The target was a putative ribosomal subunit interface protein from Sutterellaceae.

Target sequence: MPLQIVFHGINRSPAVETAVQKEVEGLKRFDNQLGPCKVTVTQEGHQTIGAFTVQVTLTASGHEVVVSRSNMDVMAAINEVFDVVRRSVKEEADKRRHH

Starting nanobody sequence: QVQLQESGGGLVQAGGSLRLSCTTSGRLSSDYAISWFRQAPGEEREFVGAIAWSLGSTYYADSVKGRFTISRDNAKNTFYLQMNSLKTEDTAVYYCAALRGGYISTRPERYDYWGQGTQVTVSS

This is the structural model for those sequences.
């Protein structure tokens, strides 16, 4: 499964990349037909309390799923966004099994 | 229960602009996404774009990216699709739809609530 991680408004962070890679690898247990995944990590407003926004675009079961979450803590944003991604991937896999 | 109603469709010349509205009623919580789909005669419904309720995050089909913009007016419980640089291939019935779960999907089968549609006709 191809994975692209893009950073906007912040420097690349190995800790963030490692966390994202682990989350994406874990998705394979729910669906072995996952397509390309793009994860964008954005920080806006360097002079204010900026939120980190993490957006995941994932092809799963012949469709795209897009999830976006923001948090003051980038690791929390990653956790939140992938909670939703996992649920959506599981729902797609369950739908395939019941057809 | 969510109810959706589109308005603002009509006839427009190629290169023109049109703004569609999707007015929502009922309980629309922060974990809904509002999406626009369109359907030309004899074709399946095609994803146009979406906006996540809580974050205002948007996502667009490649065929409309840069030409269409989705926005929200919370005070009026209304979502807009601004369509610029219209082409004849944009001719279709446009639908708004709602999906609960905190995510956007490009598949119409995922959406639980649909409007009745509004016709957009782009003439050359």
């Amino acid at each position: 499964m191809p994975l692209q991680i893009v950073f906007h408004g912040i420097n690349r962070s190995p800790a963030v990349e490692t966390a994202v890679q682990k989350e994406v690898e874990g998705l394979k247990r729910f669906d072995n037909q996952l397509g390309p995944c793009k994860v964008t990590v954005t920080q806006e407003g360097h002079q204010t309390i900026g939120a980190f926004t993490v957006q995941v675009t994932l092809t799963a079961s012949g469709h795209e799923v897009v999830v976006s979450r923001s948090n003051m803590d980038v690791m929390a944003a990653i956790n939140e966004v992938f909670d939703v991604v996992r649920r959506s991937v599981k729902e797609e896999a369950d739908k395939r099994r019941h057809h | 229960q969510v109810q959706l109603q589109e308005s603002g469709g009509g006839l427009v010349q190629a290169g023109g602009s049109l703004r569609l509205s999707c007015t929502t009623s009922g309980r629309l919580s922060s974990d809904y996404a509002i999406s626009w789909f369109r359907q030309a005669p004899g074709e399946e419904r095609e994803f146009v774009g979406a906006i996540a309720w809580s974050l205002g995050s948007t996502y667009y089909a490649d065929s409309v990216k840069g030409r269409f913009t989705i926005s929200r007016d919370n005070a009026k419980n209304t979502f807009y699709l601004q369509m610029n640089s219209l082409k004849t291939e944009d001719t279709a019935v446009y639908y708004c739809a709602a999906l609960r779960g905190g995510y956007i999907s490009t598949r119409p089968e995922r959406y639980d609530y649909w409007g009745q549609g509004t016709q957009v006709t782009v003439s050359s």

All structures and binding outcomes described here came from computational prediction, and none was measured.

The first variant of the nanobody carried p.Ile104Trp in the CDR3 loop, where Ile104 formed a backbone-to-backbone hydrogen bond with target Val66. The mutation was predicted to weaken binding greatly, so the starting design remained the current lead. No reliable pose emerged from which to read new contacts. Even a residue that bonds through its backbone needs room for its side chain, and the bulky indole may have kept the loop from lying against the target strand.

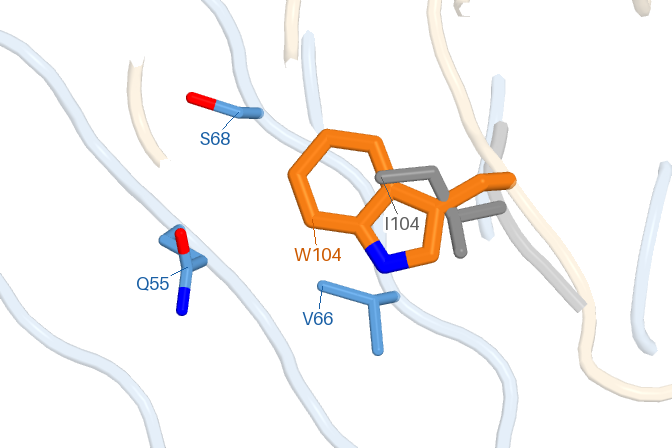
Close-up of p.Ile104Trp, with the old side chain in gray, the new one in orange, and target Gln55, Val66 and Ser68 in blue. Throughout, dashed lines are the polar contacts of just the one model drawn; some don't hold up in repeat predictions, and the text doesn't count them.

Further along CDR3, p.Arg110His replaced an arginine that formed salt bridges with Glu91 and Glu92 on a target helix and also rested against Glu92. Predicted affinity was much lower, and the nanobody could not be placed with confidence. Histidine is shorter than arginine and mostly uncharged at neutral pH, so it was probably a poor partner for these acidic residues.

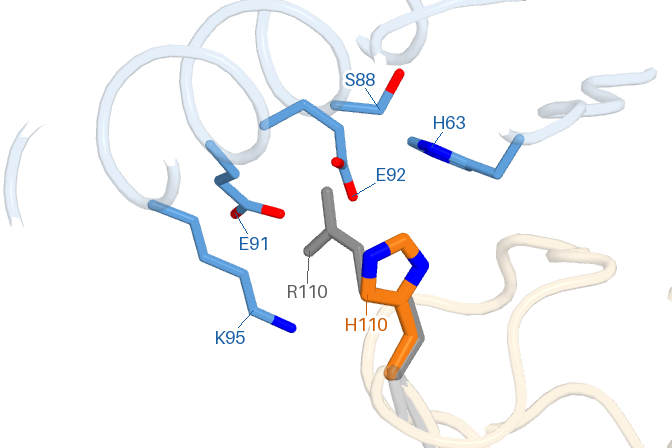
The p.Arg110His variant laid onto the earlier design's pose, with target His63, Ser88, Glu91, Glu92 and Lys95.

The variant p.Tyr59Glu + p.Gly102Asp altered two loops. In CDR2, Tyr59 hydrogen-bonded to target Glu64 and lay against target Val66, while in CDR3 the backbone of Gly102 bonded to target Arg69. The pair was predicted to destabilize the complex severely, leaving its geometry uncertain. The new glutamate may have been repelled by target Glu64, and the aspartate may have restricted the loop, but their effects could not be separated.

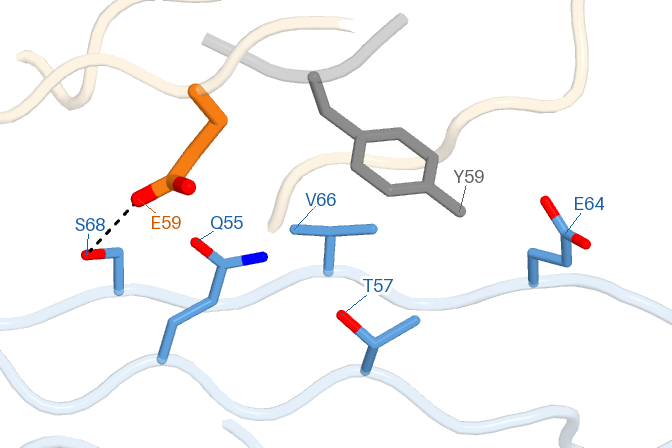
Close-up of p.Tyr59Glu with target Gln55, Thr57, Glu64, Val66 and Ser68.

With p.Tyr59Val, the tyrosine that contacted target Glu64 and Val66 was changed alone. Predicted binding was sharply reduced, and no dependable arrangement of the two proteins was found. Valine is hydrophobic, but it probably lacked the reach to cover target Val66, and its side chain cannot donate a hydrogen bond.

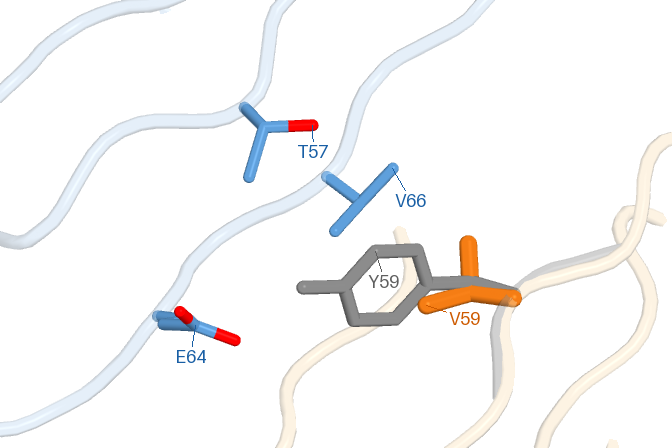
The p.Tyr59Val variant superimposed on the earlier design's pose, with target Thr57, Glu64 and Val66.

Next, p.Leu55Ser + p.Arg110Asn replaced both the CDR2 leucine that sat against target Ser68 and Arg69 and the arginine that paired with target Glu91 and Glu92. This was predicted to diminish binding substantially. The pose was too uncertain to interpret. Loss of the positive charge would fit the earlier histidine result, although a contribution from the serine could not be excluded.

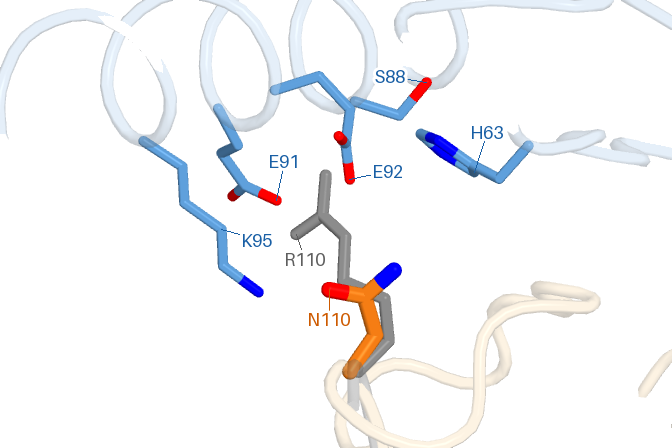
The p.Arg110Asn mutation laid onto the earlier design's pose, with target His63, Ser88, Glu91, Glu92 and Lys95.

Adjacent CDR3 residues changed in p.Tyr103Asp + p.Ile104Thr. Tyr103 nestled against target Val65, Val84 and Ser88 and hydrogen-bonded to target Glu91, while Ile104 held the backbone of target Val66. Predicted affinity was far lower, with no trustworthy binding mode. A short, charged aspartate seemed ill suited to a site lined by valines and bordered by a glutamate, though the threonine may have shared responsibility.

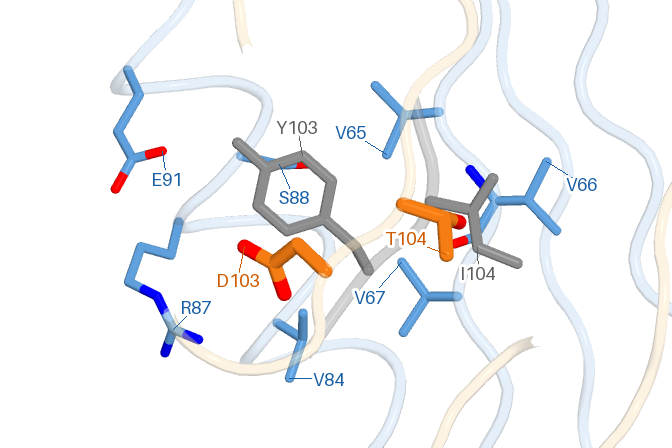
The p.Tyr103Asp + p.Ile104Thr variant on the earlier design's pose, with target Val65, Val66, Val84, Ser88 and Glu91 among the residues drawn.

In p.Gly102Asp + p.Ile104Ala, both original residues bonded through their backbones, Gly102 to target Arg69 and Ile104 to target Val66. The combination was predicted to weaken binding markedly, and its contacts could not be assigned. Glycine permits backbone angles that other residues disfavor, and isoleucine favors an extended chain, so either replacement could have distorted this stretch of CDR3.

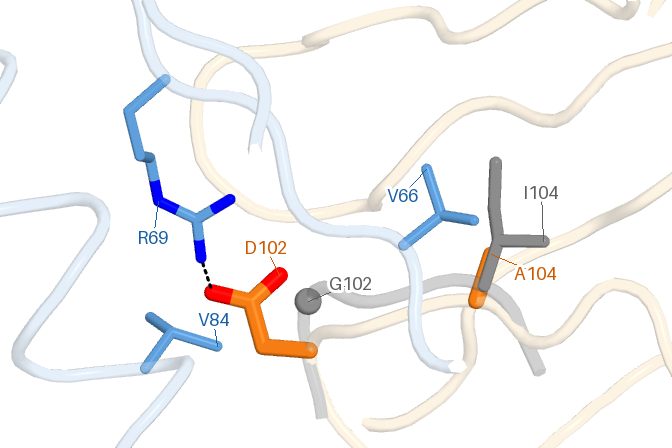
Close-up of p.Gly102Asp + p.Ile104Ala with target Val66, Arg69 and Val84.

The variant p.Ile104Phe + p.Arg107Thr changed the backbone partner of target Val66 together with a CDR3 arginine that leaned on target His63. Predicted binding was greatly reduced, and the model gave no convincing placement. The phenyl ring might have crowded the strand pairing, as suggested for tryptophan, or threonine might have been too short to stand in for arginine.

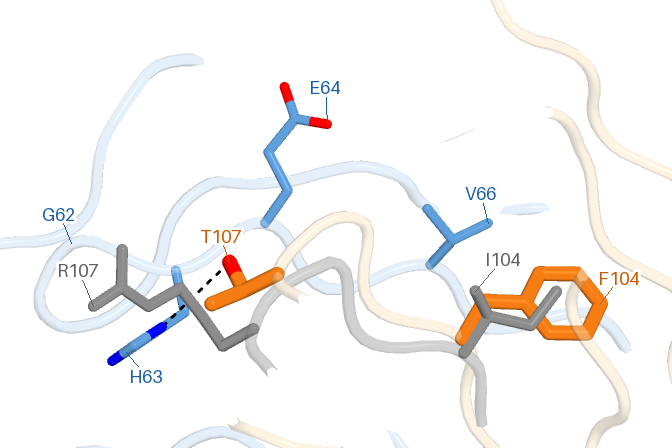
Close-up of p.Ile104Phe + p.Arg107Thr with target Gly62, His63, Glu64 and Val66.

Back in CDR2, p.Tyr59Asn put a small amide in place of the ring that reached target Glu64 and Val66. It was predicted to destabilize the complex strongly, and the pose was unresolved. Since neither polar asparagine nor hydrophobic valine could substitute, the position probably depended on tyrosine's combination of length, flat surface and terminal hydroxyl.

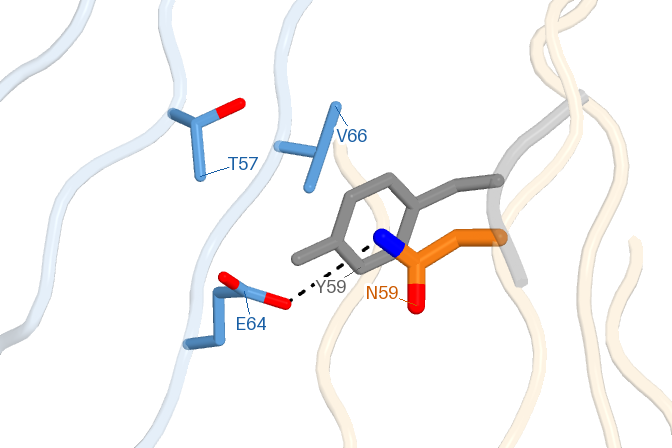
Close-up of p.Tyr59Asn with target Thr57, Glu64 and Val66.

In CDR1, p.Ser30Asp replaced a serine that had no persistent contact with the target. Predicted binding was improved over the starting design, and this variant became the current lead. Asp30 made no lasting contact either, so direct interactions did not explain the gain. An effect on loop shape or overall charge was possible.

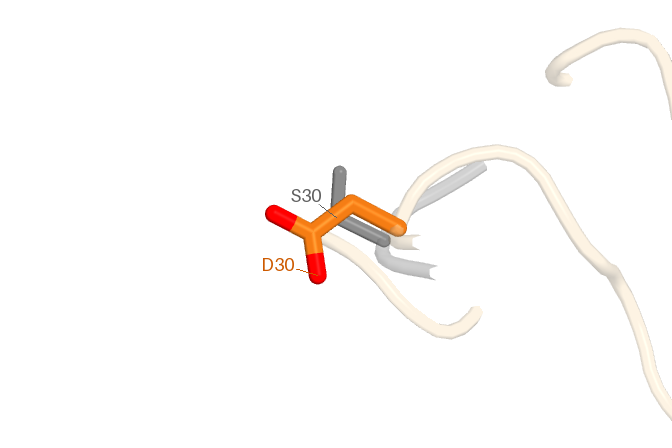
Close-up of p.Ser30Asp, with no target residue near enough to be drawn.

On that background, p.Glu109Ser changed a CDR3 glutamate that only grazed target Lys95. The mutation was predicted to boost binding greatly, and it joined Asp30 in the current lead. Ser109 settled against target His99. Elsewhere, binder Tyr59 gained a contact with target Thr57, and binder Ser105 formed a hydrogen bond with target Glu92. A smaller, neutral side chain may have let CDR3 sit more closely against a helix bearing two glutamates of its own.

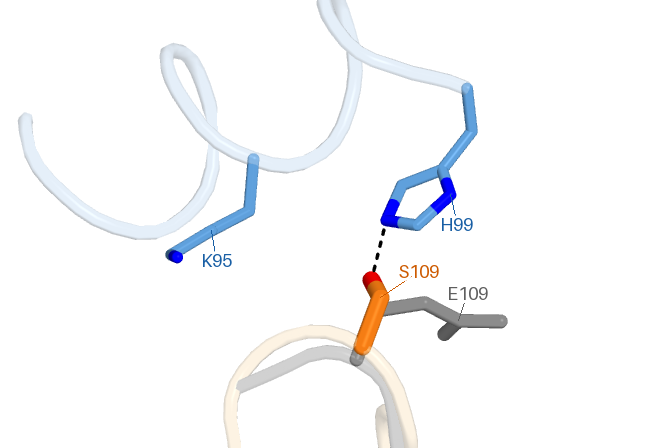
Close-up of p.Glu109Ser with target Lys95 and His99.

The mutation p.Thr106Gln altered a CDR3 threonine that, in the current lead, hydrogen-bonded to target His63 and Glu64 through both its backbone and its side chain, and also pressed against Glu64. Predicted affinity was much lower, and no credible pose remained. Threonine holds its hydroxyl close to the main chain, whereas glutamine's polar group probably lay too far out to reproduce this compact network.

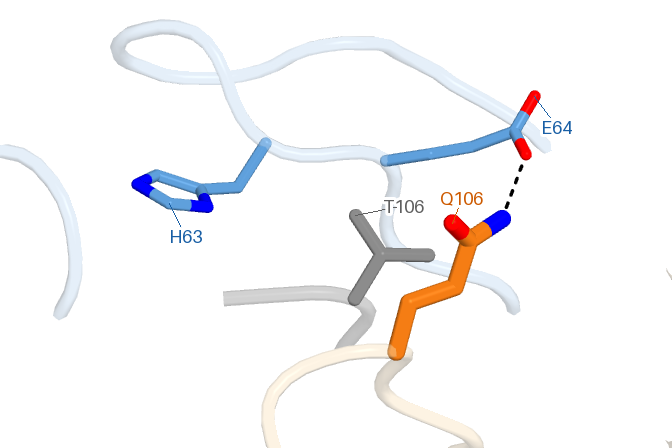
Close-up of p.Thr106Gln with target His63 and Glu64.

Two CDR2 residues changed in p.Trp53Leu + p.Ser57Asn. Trp53 had no consistent target partner, and Ser57 merely brushed target Ser68. The pair was predicted to strengthen binding, and both mutations entered the current lead. Leu53 likewise had no regular partner, while Asn57 lightly touched target Gln55 and Ser68. Binder Leu55 extended its contacts to target Ser70, and binder Tyr59 lost its contact with target Thr57. A small repositioning of CDR2 may have helped, but neither mutation could be credited alone.

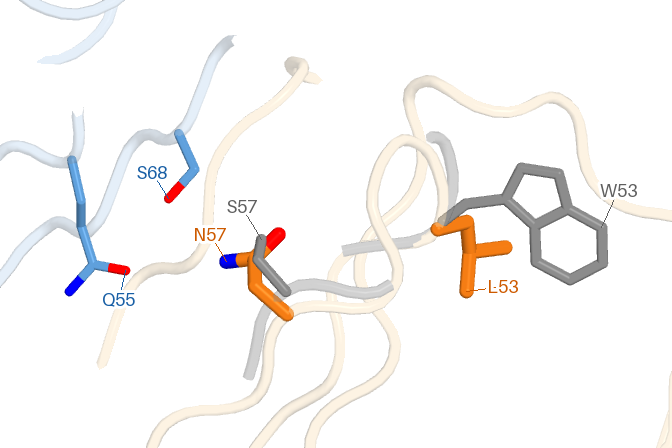
Close-up of p.Trp53Leu + p.Ser57Asn with target Gln55 and Ser68.

Then p.Leu55Gly removed the CDR2 side chain that lay across target Ser68, Arg69 and Ser70. Predicted binding was essentially unchanged, and the current lead kept its leucine. Gly55 made no sustained contact, but binder Asn57 now rested against target Ser68. That may have compensated, or the leucine may have contributed little on this polar patch despite touching it.

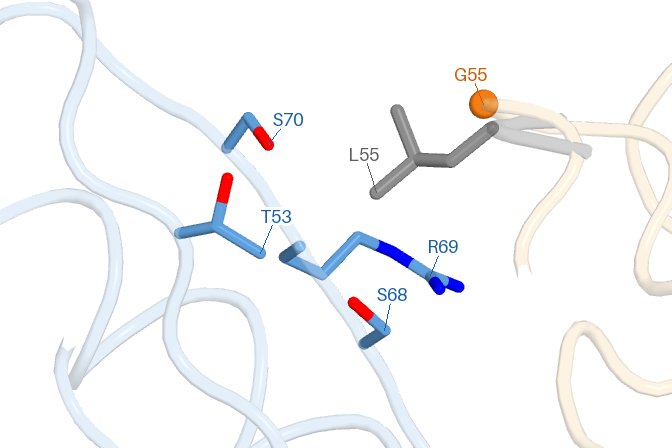
Close-up of p.Leu55Gly with target Thr53, Ser68, Arg69 and Ser70.

In CDR3, p.Leu99Pro + p.Tyr103Phe replaced a leucine with no stable target contact and the tyrosine that touched target Val65, Val84 and Ser88 and bonded to target Glu91. Together they were predicted to diminish binding drastically, and the nanobody's position became uncertain. Phenylalanine kept the ring but lacked the hydroxyl, while proline could have bent the base of the loop. Either effect, or both, might have been responsible.

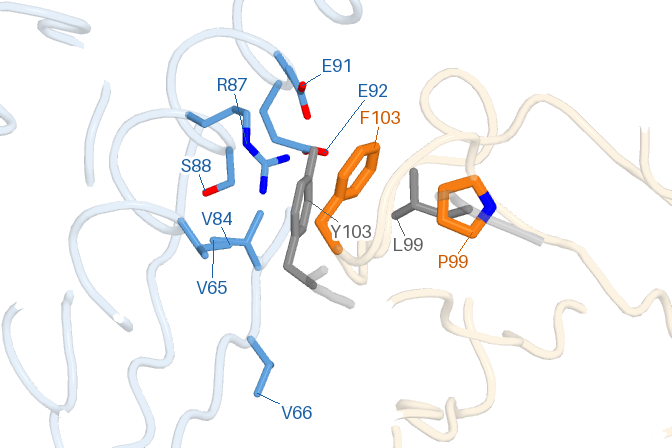
The p.Leu99Pro + p.Tyr103Phe variant laid onto the earlier design's pose, with target residues including Val65, Val84, Ser88 and Glu91.

With p.Ile104Tyr, the isoleucine paired with the backbone of target Val66 was changed on its own. Predicted affinity was far lower than for the current lead, and no clear binding mode appeared. As with tryptophan, a large aromatic ring probably did not fit where the two backbones met, although the backbone bond alone could not establish the cause.

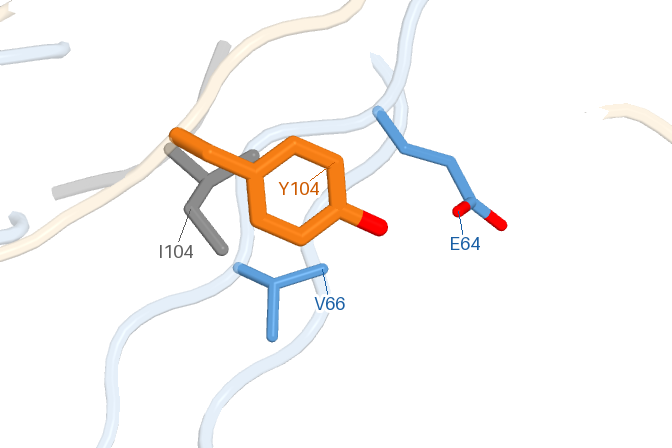
Close-up of p.Ile104Tyr with target Glu64 and Val66.

The mutation p.Arg107Lys exchanged one positive CDR3 side chain for another. In the current lead, Arg107 lay against target His63 and Glu92, formed a salt bridge with that glutamate and hydrogen-bonded to the backbone of target Ala60. The exchange was predicted to weaken binding greatly and was not kept. Lys107 retained the His63 contact and the salt bridge but lost the Ala60 bond and the close fit against Glu92. Binder Arg110 gained a salt bridge with target Glu92, yet binder Gly101, Tyr103 and Ser105 lost their hydrogen bonds to target Arg87, Glu91 and Glu92, respectively. Arginine's broad guanidinium group can engage several partners at once, and it probably positioned the loop in a way that charge alone could not.

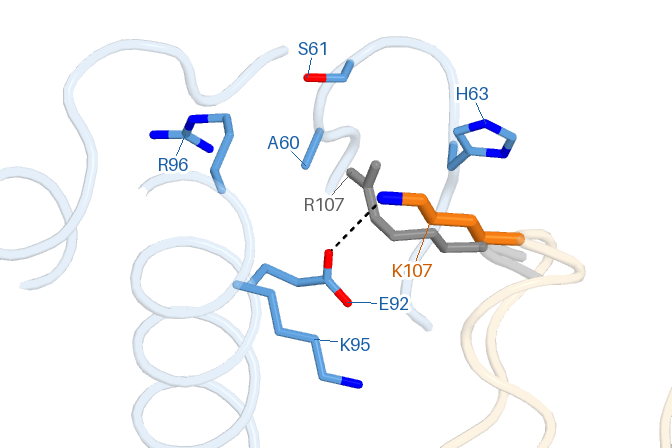
Close-up of p.Arg107Lys with target Ala60, Ser61, His63, Glu92, Lys95 and Arg96.

The best design overall carried p.Ser30Asp + p.Trp53Leu + p.Ser57Asn + p.Glu109Ser. Its predicted affinity was far higher than that of the starting nanobody, and its interface was modelled with confidence.

Final sequence: QVQLQESGGGLVQAGGSLRLSCTTSGRLSDDYAISWFRQAPGEEREFVGAIALSLGNTYYADSVKGRFTISRDNAKNTFYLQMNSLKTEDTAVYYCAALRGGYISTRPSRYDYWGQGTQVTVSS

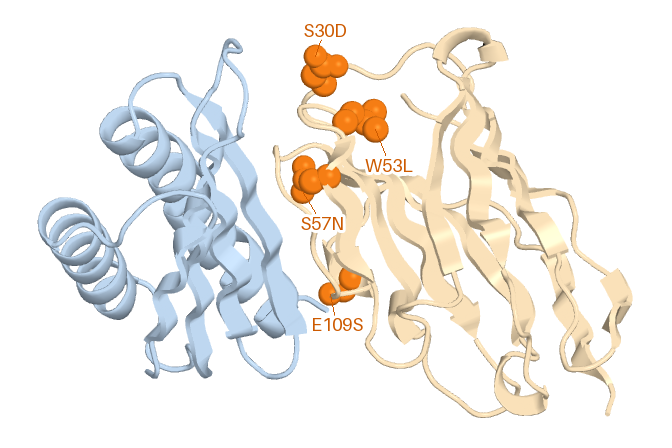
The whole final complex, with the target in pale blue, the binder in pale orange and the side chains that differ from the start as orange spheres.

The predictions favored a binder whose CDR3 spanned the target strand around Glu64 to Val66 and the helix around Val84 to Glu92. Along the strand, they favored isoleucine at binder position 104 and threonine at 106, both pairing through their backbones, with the threonine hydroxyl adding hydrogen bonds. Facing the acidic part of the helix, they favored arginine at binder positions 107 and 110, which in the final design paired with target Glu92 and Glu91, respectively. In CDR2, position 59 appeared to need tyrosine's reach and hydroxyl. Binder Tyr103 bridged strand and helix, and binder Gly101 and Gly102 supplied backbone bonds, although 102 and 103 were changed only alongside other residues and 101 was never varied.

The predicted gains lay outside this core: a small, neutral serine at binder position 109 above all, then aspartate at 30 and the pairing of Leu53 with Asn57. Binder position 55 tolerated the loss of its side chain. The predictions argued against large aromatics at 104, shorter residues at 59, glutamine at 106, loss of the arginine at 110 and even lysine at 107. Less directly, they also disfavored acidic residues at 59, 102 and 103, and proline at 99 combined with phenylalanine at 103.